# Minibinder swaps against a Collinsella UbiC transcription regulator-associated domain protein

The target is a UbiC transcription regulator-associated domain protein from Collinsella.

Target sequence: MFGVAKRVEVSSYDKAVEGILNHIVTCDMRPGDAFPPERELCDEIGVSRTTLRSALTHLASTHVVERRQGSGNYLCQSRPTVQLDDLSGFSEIVRSIGGEPSSHVLTRDIIPAGARVASHLYLPEDGPVFHLARLRLIGGTPAMLETSYLSLARFPGIDRFDFEDVSLSRVLADEYGAEAVHVTLRVTVARATEREASLMGIEPGDLIFLEFGTRMGSDTNPIEYYRTRYSPSHFRISCKTVM

Starting minibinder: FKLTKEYDENGDLVKFELELEVIKGKPSALVTLSETKLTGRYLLIVEITDPDGNTETYRMYIKKER

Co-folded model of the target and the binder:
């Protein structure tokens, strides 16, 4: 039984895992970078060598750390990182890191906005909205489940494009002159529903990152309201902020 | 940025929300989720780096099972 928030007793193992992850962040480690020798990590984190090795073994089993016998420990290079804060579209991001993007369209319809979407897109609640849900893949492996909402009044004809092969951000820029320059987003942790788990190849109830945001143009008008689900089990996720 | 955290009576996180305003990708934050050896818990780490390179780190435990 644990006490109040921030007073949860932290085992030496948990301290080691936290210390290793914190080192990655504070030293801005890139995939393939070497960690310090284990002795130095022990001193830095304040844990025994046995505890550190247990933590490193765990992190290797989850593909965060790559252990190279006789050479040391390295930040794993095995998966592309999708940056949450990039204003570029999914396809552009994946191609920029040498990946192969693809998508399956799960939902494509025109619906009334409803209260939540209307508030984000500055629409009446009965305003028509293009509603697009896509399973997004990198190299054929599901990476994320993305739902997009766009004003049909502002983007007439947007529903005619085939978004399995065509980038939404590219269409918005090329056909409508709408380029996002600003986004306010929220990230939270949620549990996968049975449907989400089936689509993404994870177990129901597994933790996922859930992102909501509204992409804005230079004129401060909303372009797209979106909701995206990411599985930490399938790739590493990072984001940037404006501070 | 805004960081919201709510905990249950056992000290496990039941609500987490990070709100960000992003303009041209500056500056940065890193959010990671990793399993711990403690059965049934993940460690959620959030590090926010301002433009001057100063960092703030937040560490939270989340139940794997509800």

Every structure and outcome here is a computed prediction, not a measurement.

## Round 1: V22S, E35K, K63E

The binder's V22, on strand 2, rests against target D85 and V183, while the backbones of its E35 and K63 hydrogen-bond to target H58 and R191, respectively. With these swaps, the binder likely ranks below the starting design, which remains the running best. The variant cannot be placed reliably on the target, so no contacts explain the drop.

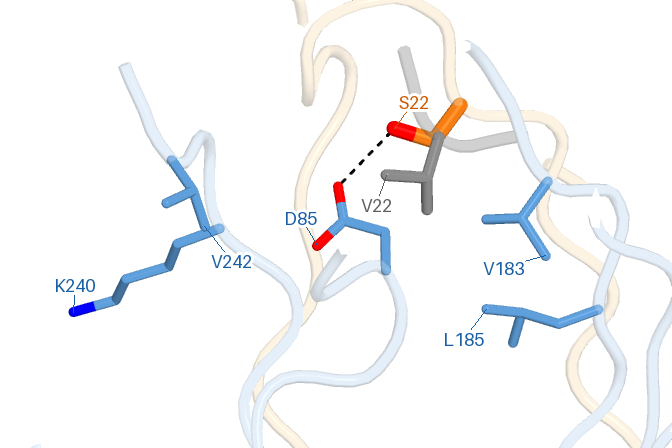
V22S with target D85, V183 and L185, showing the old side chain in gray, the new in orange and target residues in blue. The close-ups each come from a single predicted structure, whose polar contacts are dashed; the text counts only contacts that most of the models share.

## Round 2: S34E, T36Q

On binder strand 3, S34 grazes target L21 and H58, and T36 leans on target D14. The pair seems favorable to predicted binding and is carried forward. The pose shifts, bringing Q36 against target E18 and binder L38 against target V10, while E34 only skims target L21 and V64. The benefit may come from this repositioning, though neither swap is isolated.

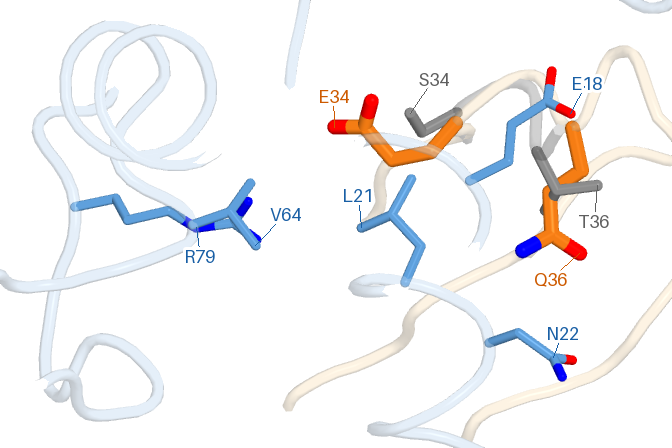
T36Q and S34E near target E18, L21 and V64, with the old binder laid onto the new pose.

## Round 3: L18V, E21R, K37R

Binder L18 pairs with the backbone of target V187, and E21 hydrogen-bonds to target H182. K37, on strand 3, touches target V8 and forms a salt bridge with target D14. The sequence containing these swaps is predicted to bind more loosely and is dropped. The hydrogen bonds at these positions survive, but R21 loses its packing against H182, and R37 loses both V8 and the salt bridge. Arginine may fit one or both sites less well.

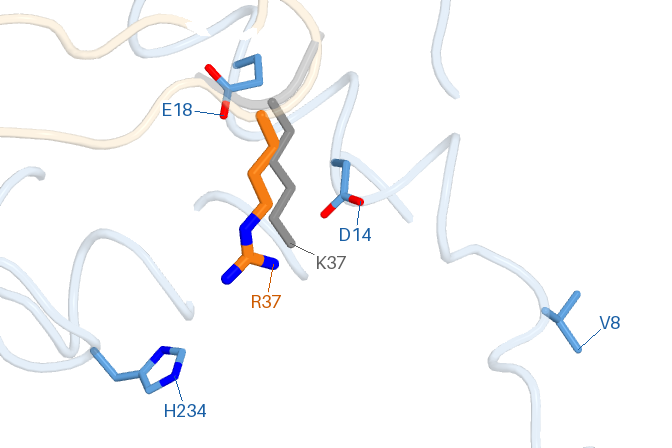
K37R with target V8, D14 and E18.

## Round 4: G25H, E65L, R66E

All three sit in binder loops: G25 lies lightly along target C239 to T241, E65 brushes target R191, and R66 presses against that arginine despite their like charges. The variant's predicted affinity probably sinks far below the running best, and it is discarded. No dependable pose emerges, leaving the cause open. An opposite charge for R191 is evidently not enough to carry this combination.

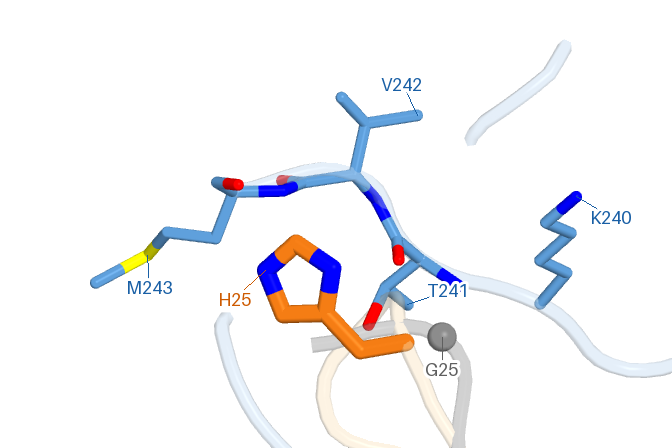
G25H near target K240, T241 and V242, with the variant laid onto the earlier design's pose.

## Round 5: T32I, E35I, T57I

On binder strand 3, T32 contacts target R236, and E35 just reaches target E18 and L21. T57, on strand 5, grazes target P31. With three isoleucines, the binder likely ranks far above the running best, and it takes over that role.

The pose shifts again. I35 settles among target L207, I208, F209 and P232, I32 meets target R236 and S238, and I57 meets target V25. Binder E21 also gains backbone hydrogen bonds with target T241 and V242. Covering a hydrophobic patch that would suit a carboxylate poorly is a plausible reason for the gain, although this round cannot apportion the credit.

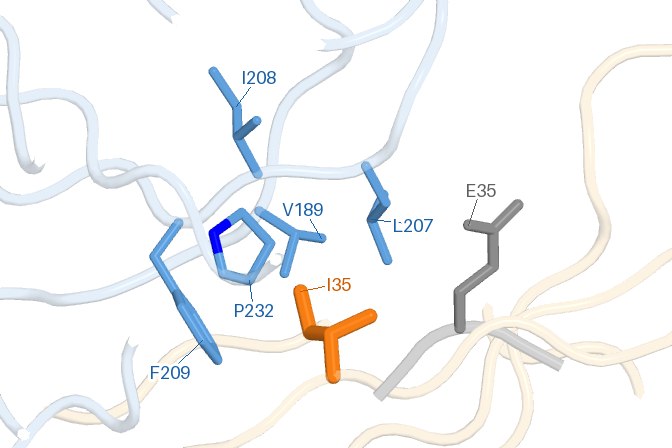
E35I with target L207, I208, F209 and P232, with the old binder laid onto the new pose.

## Round 6: F16A, L20Q, L43A

On binder strand 2, F16 covers target T188 and L20 fits among target L185, C239 and T241. L43, on strand 4, skims target E18 and L21. These swaps seem strongly unfavorable to predicted binding and are not kept. A16 and Q20 hold their backbone hydrogen bonds, but A16 no longer covers T188, Q20 reaches only L185, and A43 has no lasting contact. Backbone bonding apparently needs support from nonpolar side chains.

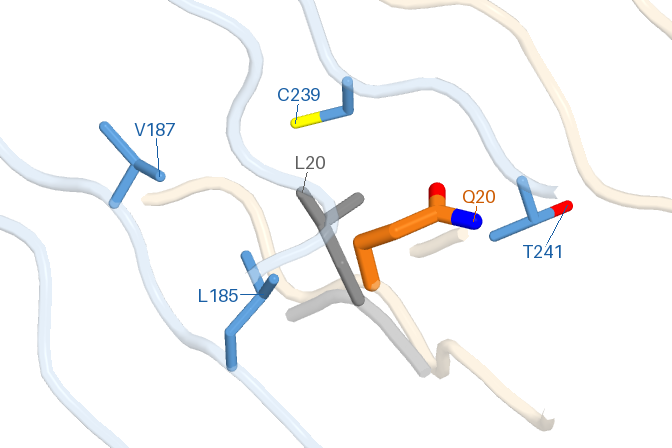
L20Q with target L185, C239 and T241.

## Round 7: F1Y, E17N, L33I

The binder's N-terminal F1 touches target M243, E17 forms a salt bridge with target R186, and L33 lies against target F209 and I237. The new sequence is predicted to bind about as tightly, so the running best stands. Y1 keeps M243, I33 keeps F209 and the backbone pairing with I237, and N17 loses the salt bridge. That bridge may be dispensable, or new contacts, such as binder F16 with target V187, may offset it.

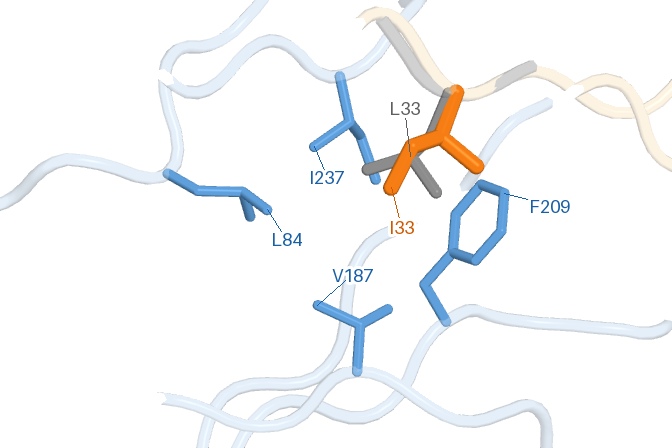
L33I with target V187, F209 and I237.

## Round 8: F16N, Y42L

Binder F16 sits over target T188, while Y42, on strand 4, lies against target D206 and L207 and hydrogen-bonds to the latter's backbone. This variant's modelled affinity probably falls far below the running best, and it is set aside. N16 retains only its backbone bond, and L42 touches L207 without the hydrogen bond or the D206 contact. Losing either ring could be responsible, and both variants lacking F16 fare badly.

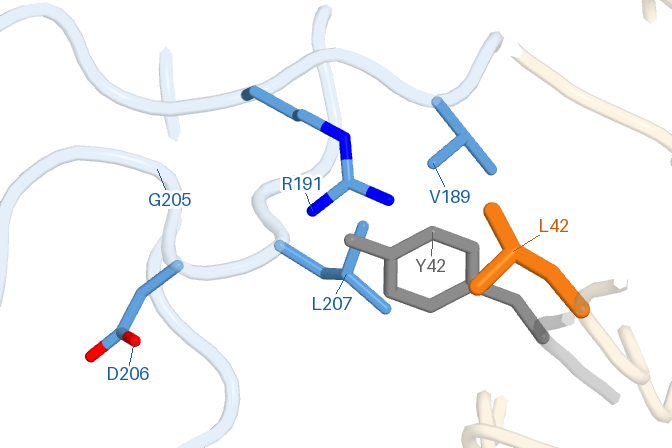
Y42L with target D206 and L207.

## Round 9: F1M, I35E

Binder F1 rests on target M243, and I35 occupies the patch around target L207 and F209. With these swaps, the binder likely ranks far below the running best, which is retained. The pose moves, M1 finds no stable partner, and E35 leaves the patch to graze target H58. The cost of burying a charge is a likely explanation, consistent with round 5, though F1M may contribute.

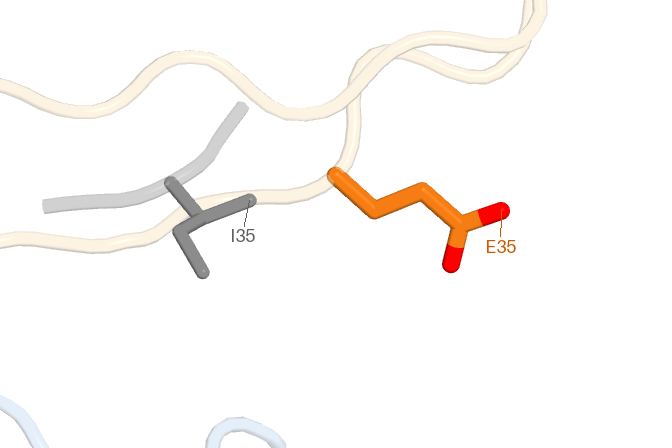
I35E, with the old binder laid onto the new pose.

## Round 10: L20K, E21F, K24L

Binder L20 contacts target L185, C239 and T241, E21 bonds to target H182, and the loop residue K24 forms a salt bridge with target E179. The combination seems unfavorable to predicted binding and is dropped. K20 keeps leucine's partners and adds a salt bridge to target D86, F21 trades H182 for target T184, and L24 gains target L87 but loses E179. The new bridge may not repay the lost one, or the cost of putting lysine in largely nonpolar surroundings.

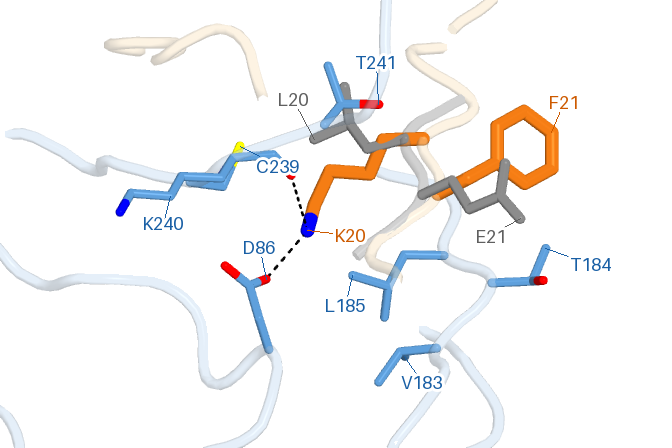
L20K and E21F with target D86, T184, L185 and C239.

## Round 11: I35Y, E65K

Binder I35 touches target L207, I208, F209 and P232, while E65, near the C-terminus, brushes target R191. The sequence with both swaps is expected to bind with much the same tightness and is not adopted. Y35 keeps L207 and P232 and hydrogen-bonds to the L207 backbone, perhaps compensating for its reduced packing. K65 stays peripheral. The patch appears to accept more than one large, uncharged side chain.

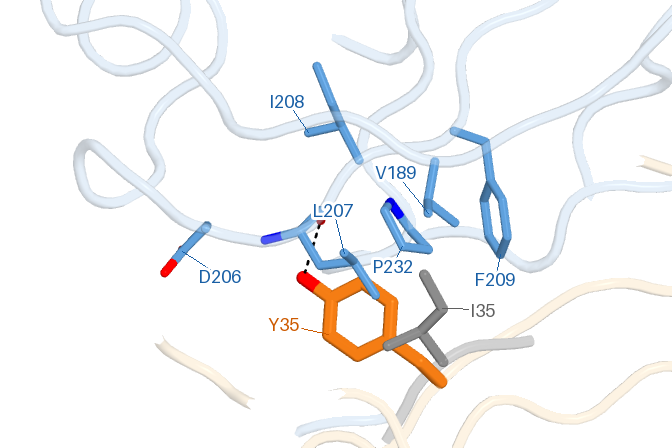
I35Y with target L207, F209 and P232.

## Round 12: E21L, K63Y

Binder E21 bonds to target H182 through its side chain and to target T241 and V242 through its backbone. The backbone of K63, on strand 5, bonds to target R191. Predicted affinity probably stays level with the running best, which continues unchanged. The new leucine exchanges H182 for target T184, and these backbone bonds all persist, suggesting that both positions contribute mostly through the main chain.

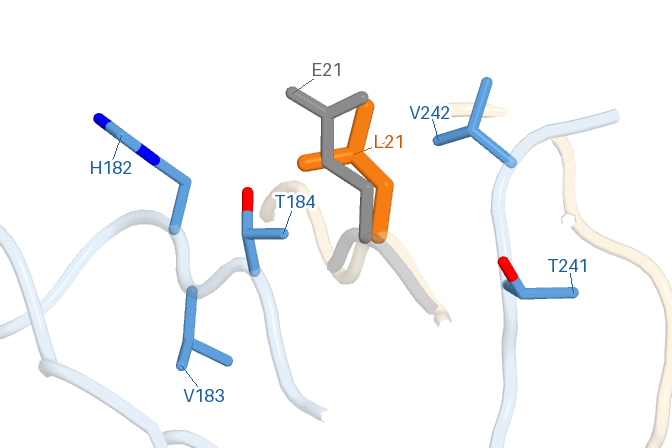
E21L with target H182, T184, T241 and V242.

## Round 13: F1W, V31M, L33K

Binder F1 meets target M243, and on strand 3, V31 pairs with target C239 while L33 contacts target F209 and I237. With these swaps, the binder likely ranks below the running best and goes no further. W1 loses M243, M31 adds target V187, and K33 adds target V187 and Y230. Elsewhere, binder L20 loses C239 and binder L44 loses F209. Charge or crowding among hydrophobic residues may outweigh the added contacts.

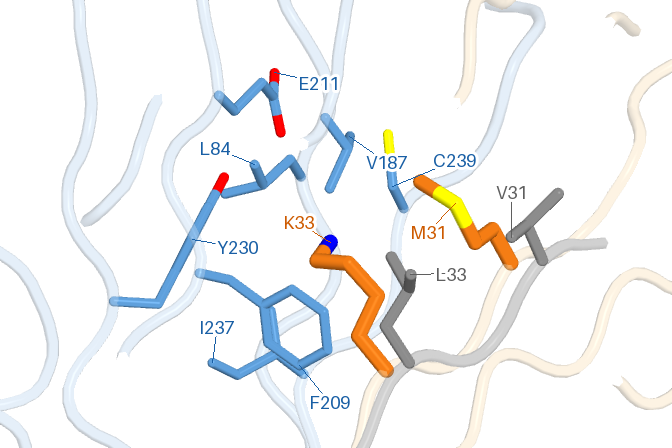
L33K and V31M with target V187, F209, Y230, I237 and C239.

## Round 14: V22T, E34D

Binder V22 nestles against target L87 and V183, while E34 forms a salt bridge with target R79 and touches target R236. The swaps seem inconsequential for predicted binding and are not carried forward. T22 keeps L87 and its backbone pairing, adding a hydrogen bond to the backbone of target K240. D34 keeps the bridge but loses R236. Preserving branched shape and negative charge probably explains the tolerance.

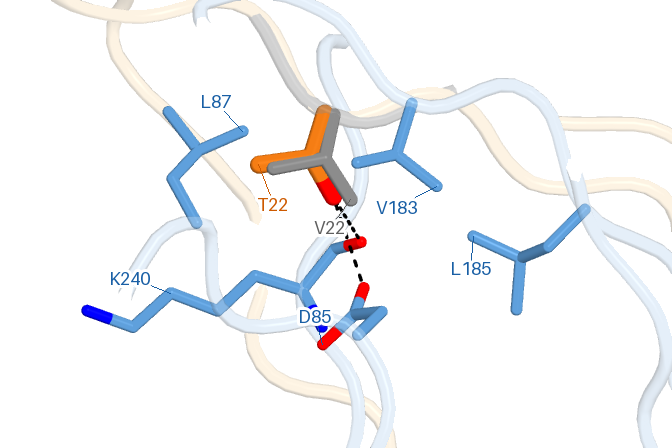
V22T with target L87, V183 and K240.

## Round 15: E21Q, Q36F

Binder E21 hydrogen-bonds to target H182, and Q36 to H58 and T62 on a target helix. The resulting sequence is predicted to bind about equally tightly, leaving the running best in place. Q21 turns to target T184 with its backbone bonds intact, and F36 lies against target L21, L59 and V64. Hydrophobic contact may roughly replace the lost hydrogen bonds.

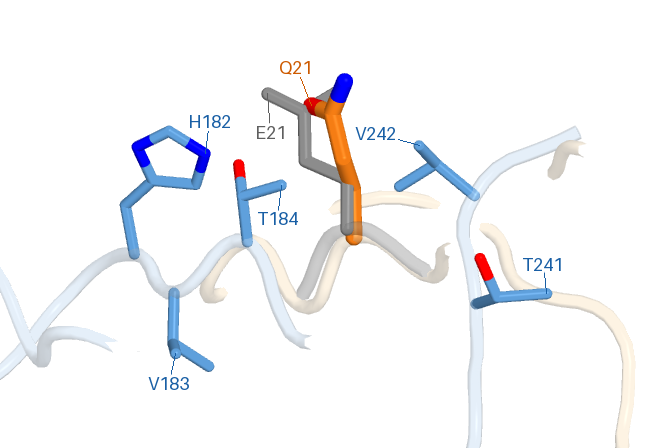
E21Q with target H182, T184, T241 and V242.

## Round 16: L30F, I62M

Binder L30, on strand 3, skims target S238 and C239, and I62, on strand 5, contacts target V189 and L207. The variant's computed affinity probably stays level with the running best, and neither swap is kept. F30 sits more firmly on S238, while M62 keeps both partners. Exchanging one nonpolar side chain for another seems to change little here.

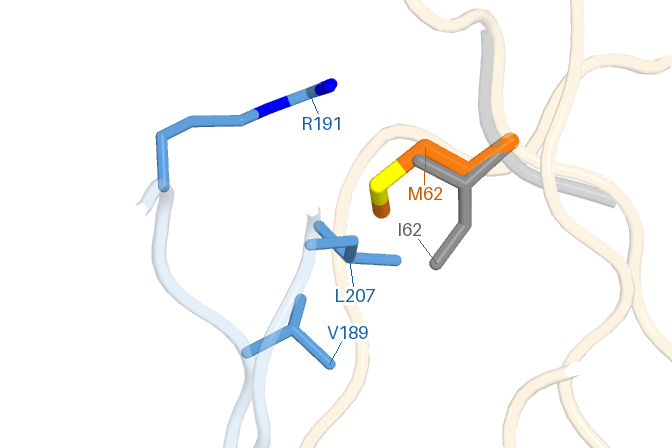
I62M with target V189, R191 and L207.

## The overall best: T32I, S34E, E35I, T36Q, T57I

The round 5 design, which includes the round 2 swaps, is the overall best. It ranks far above the start and has a confidently predicted interface.

Final sequence: FKLTKEYDENGDLVKFELELEVIKGKPSALVILEIQKLTGRYLLIVEITDPDGNTEIYRMYIKKER

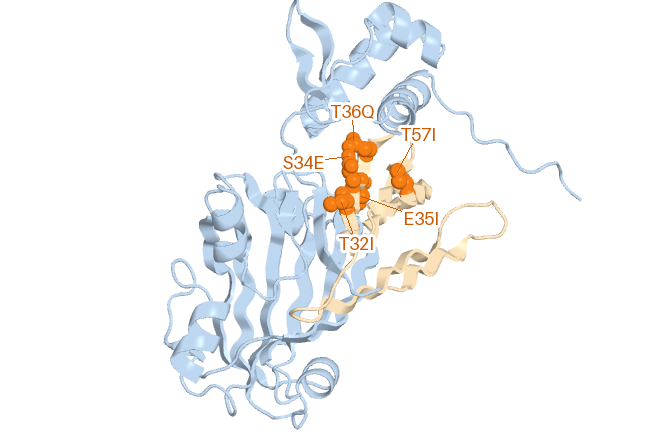
The final complex, with the target pale blue, the binder pale orange and side chains that differ from the start as orange spheres.

## What this target wants from a binder

The predictions favor backbone pairing along two target strands: binder strand 2 with target V183 to V187, and binder strand 3 with target I237 to T241. They also favor a large, uncharged residue at binder position 35, isoleucine or tyrosine, against target L207 and P232. Binder I32 and I57 accompany the largest gain, though no swap is tested alone.

Elsewhere on the binder, the favored designs keep aromatic F16 and Y42, leucine at 20, leucine or isoleucine at 33, valine or threonine at 22, and phenylalanine or tyrosine at 1. Either acidic residue at 34 can meet target R79. Binder positions 17, 30, 36, 62, 63 and 65 allow some variation, and 21 accepts leucine or glutamine.

The predictions argue against charge at binder positions 20, 33 and 35, and against stripping away the rings at 16 and 42. Variants with such changes fare worse, even when they keep backbone bonds or gain a salt bridge.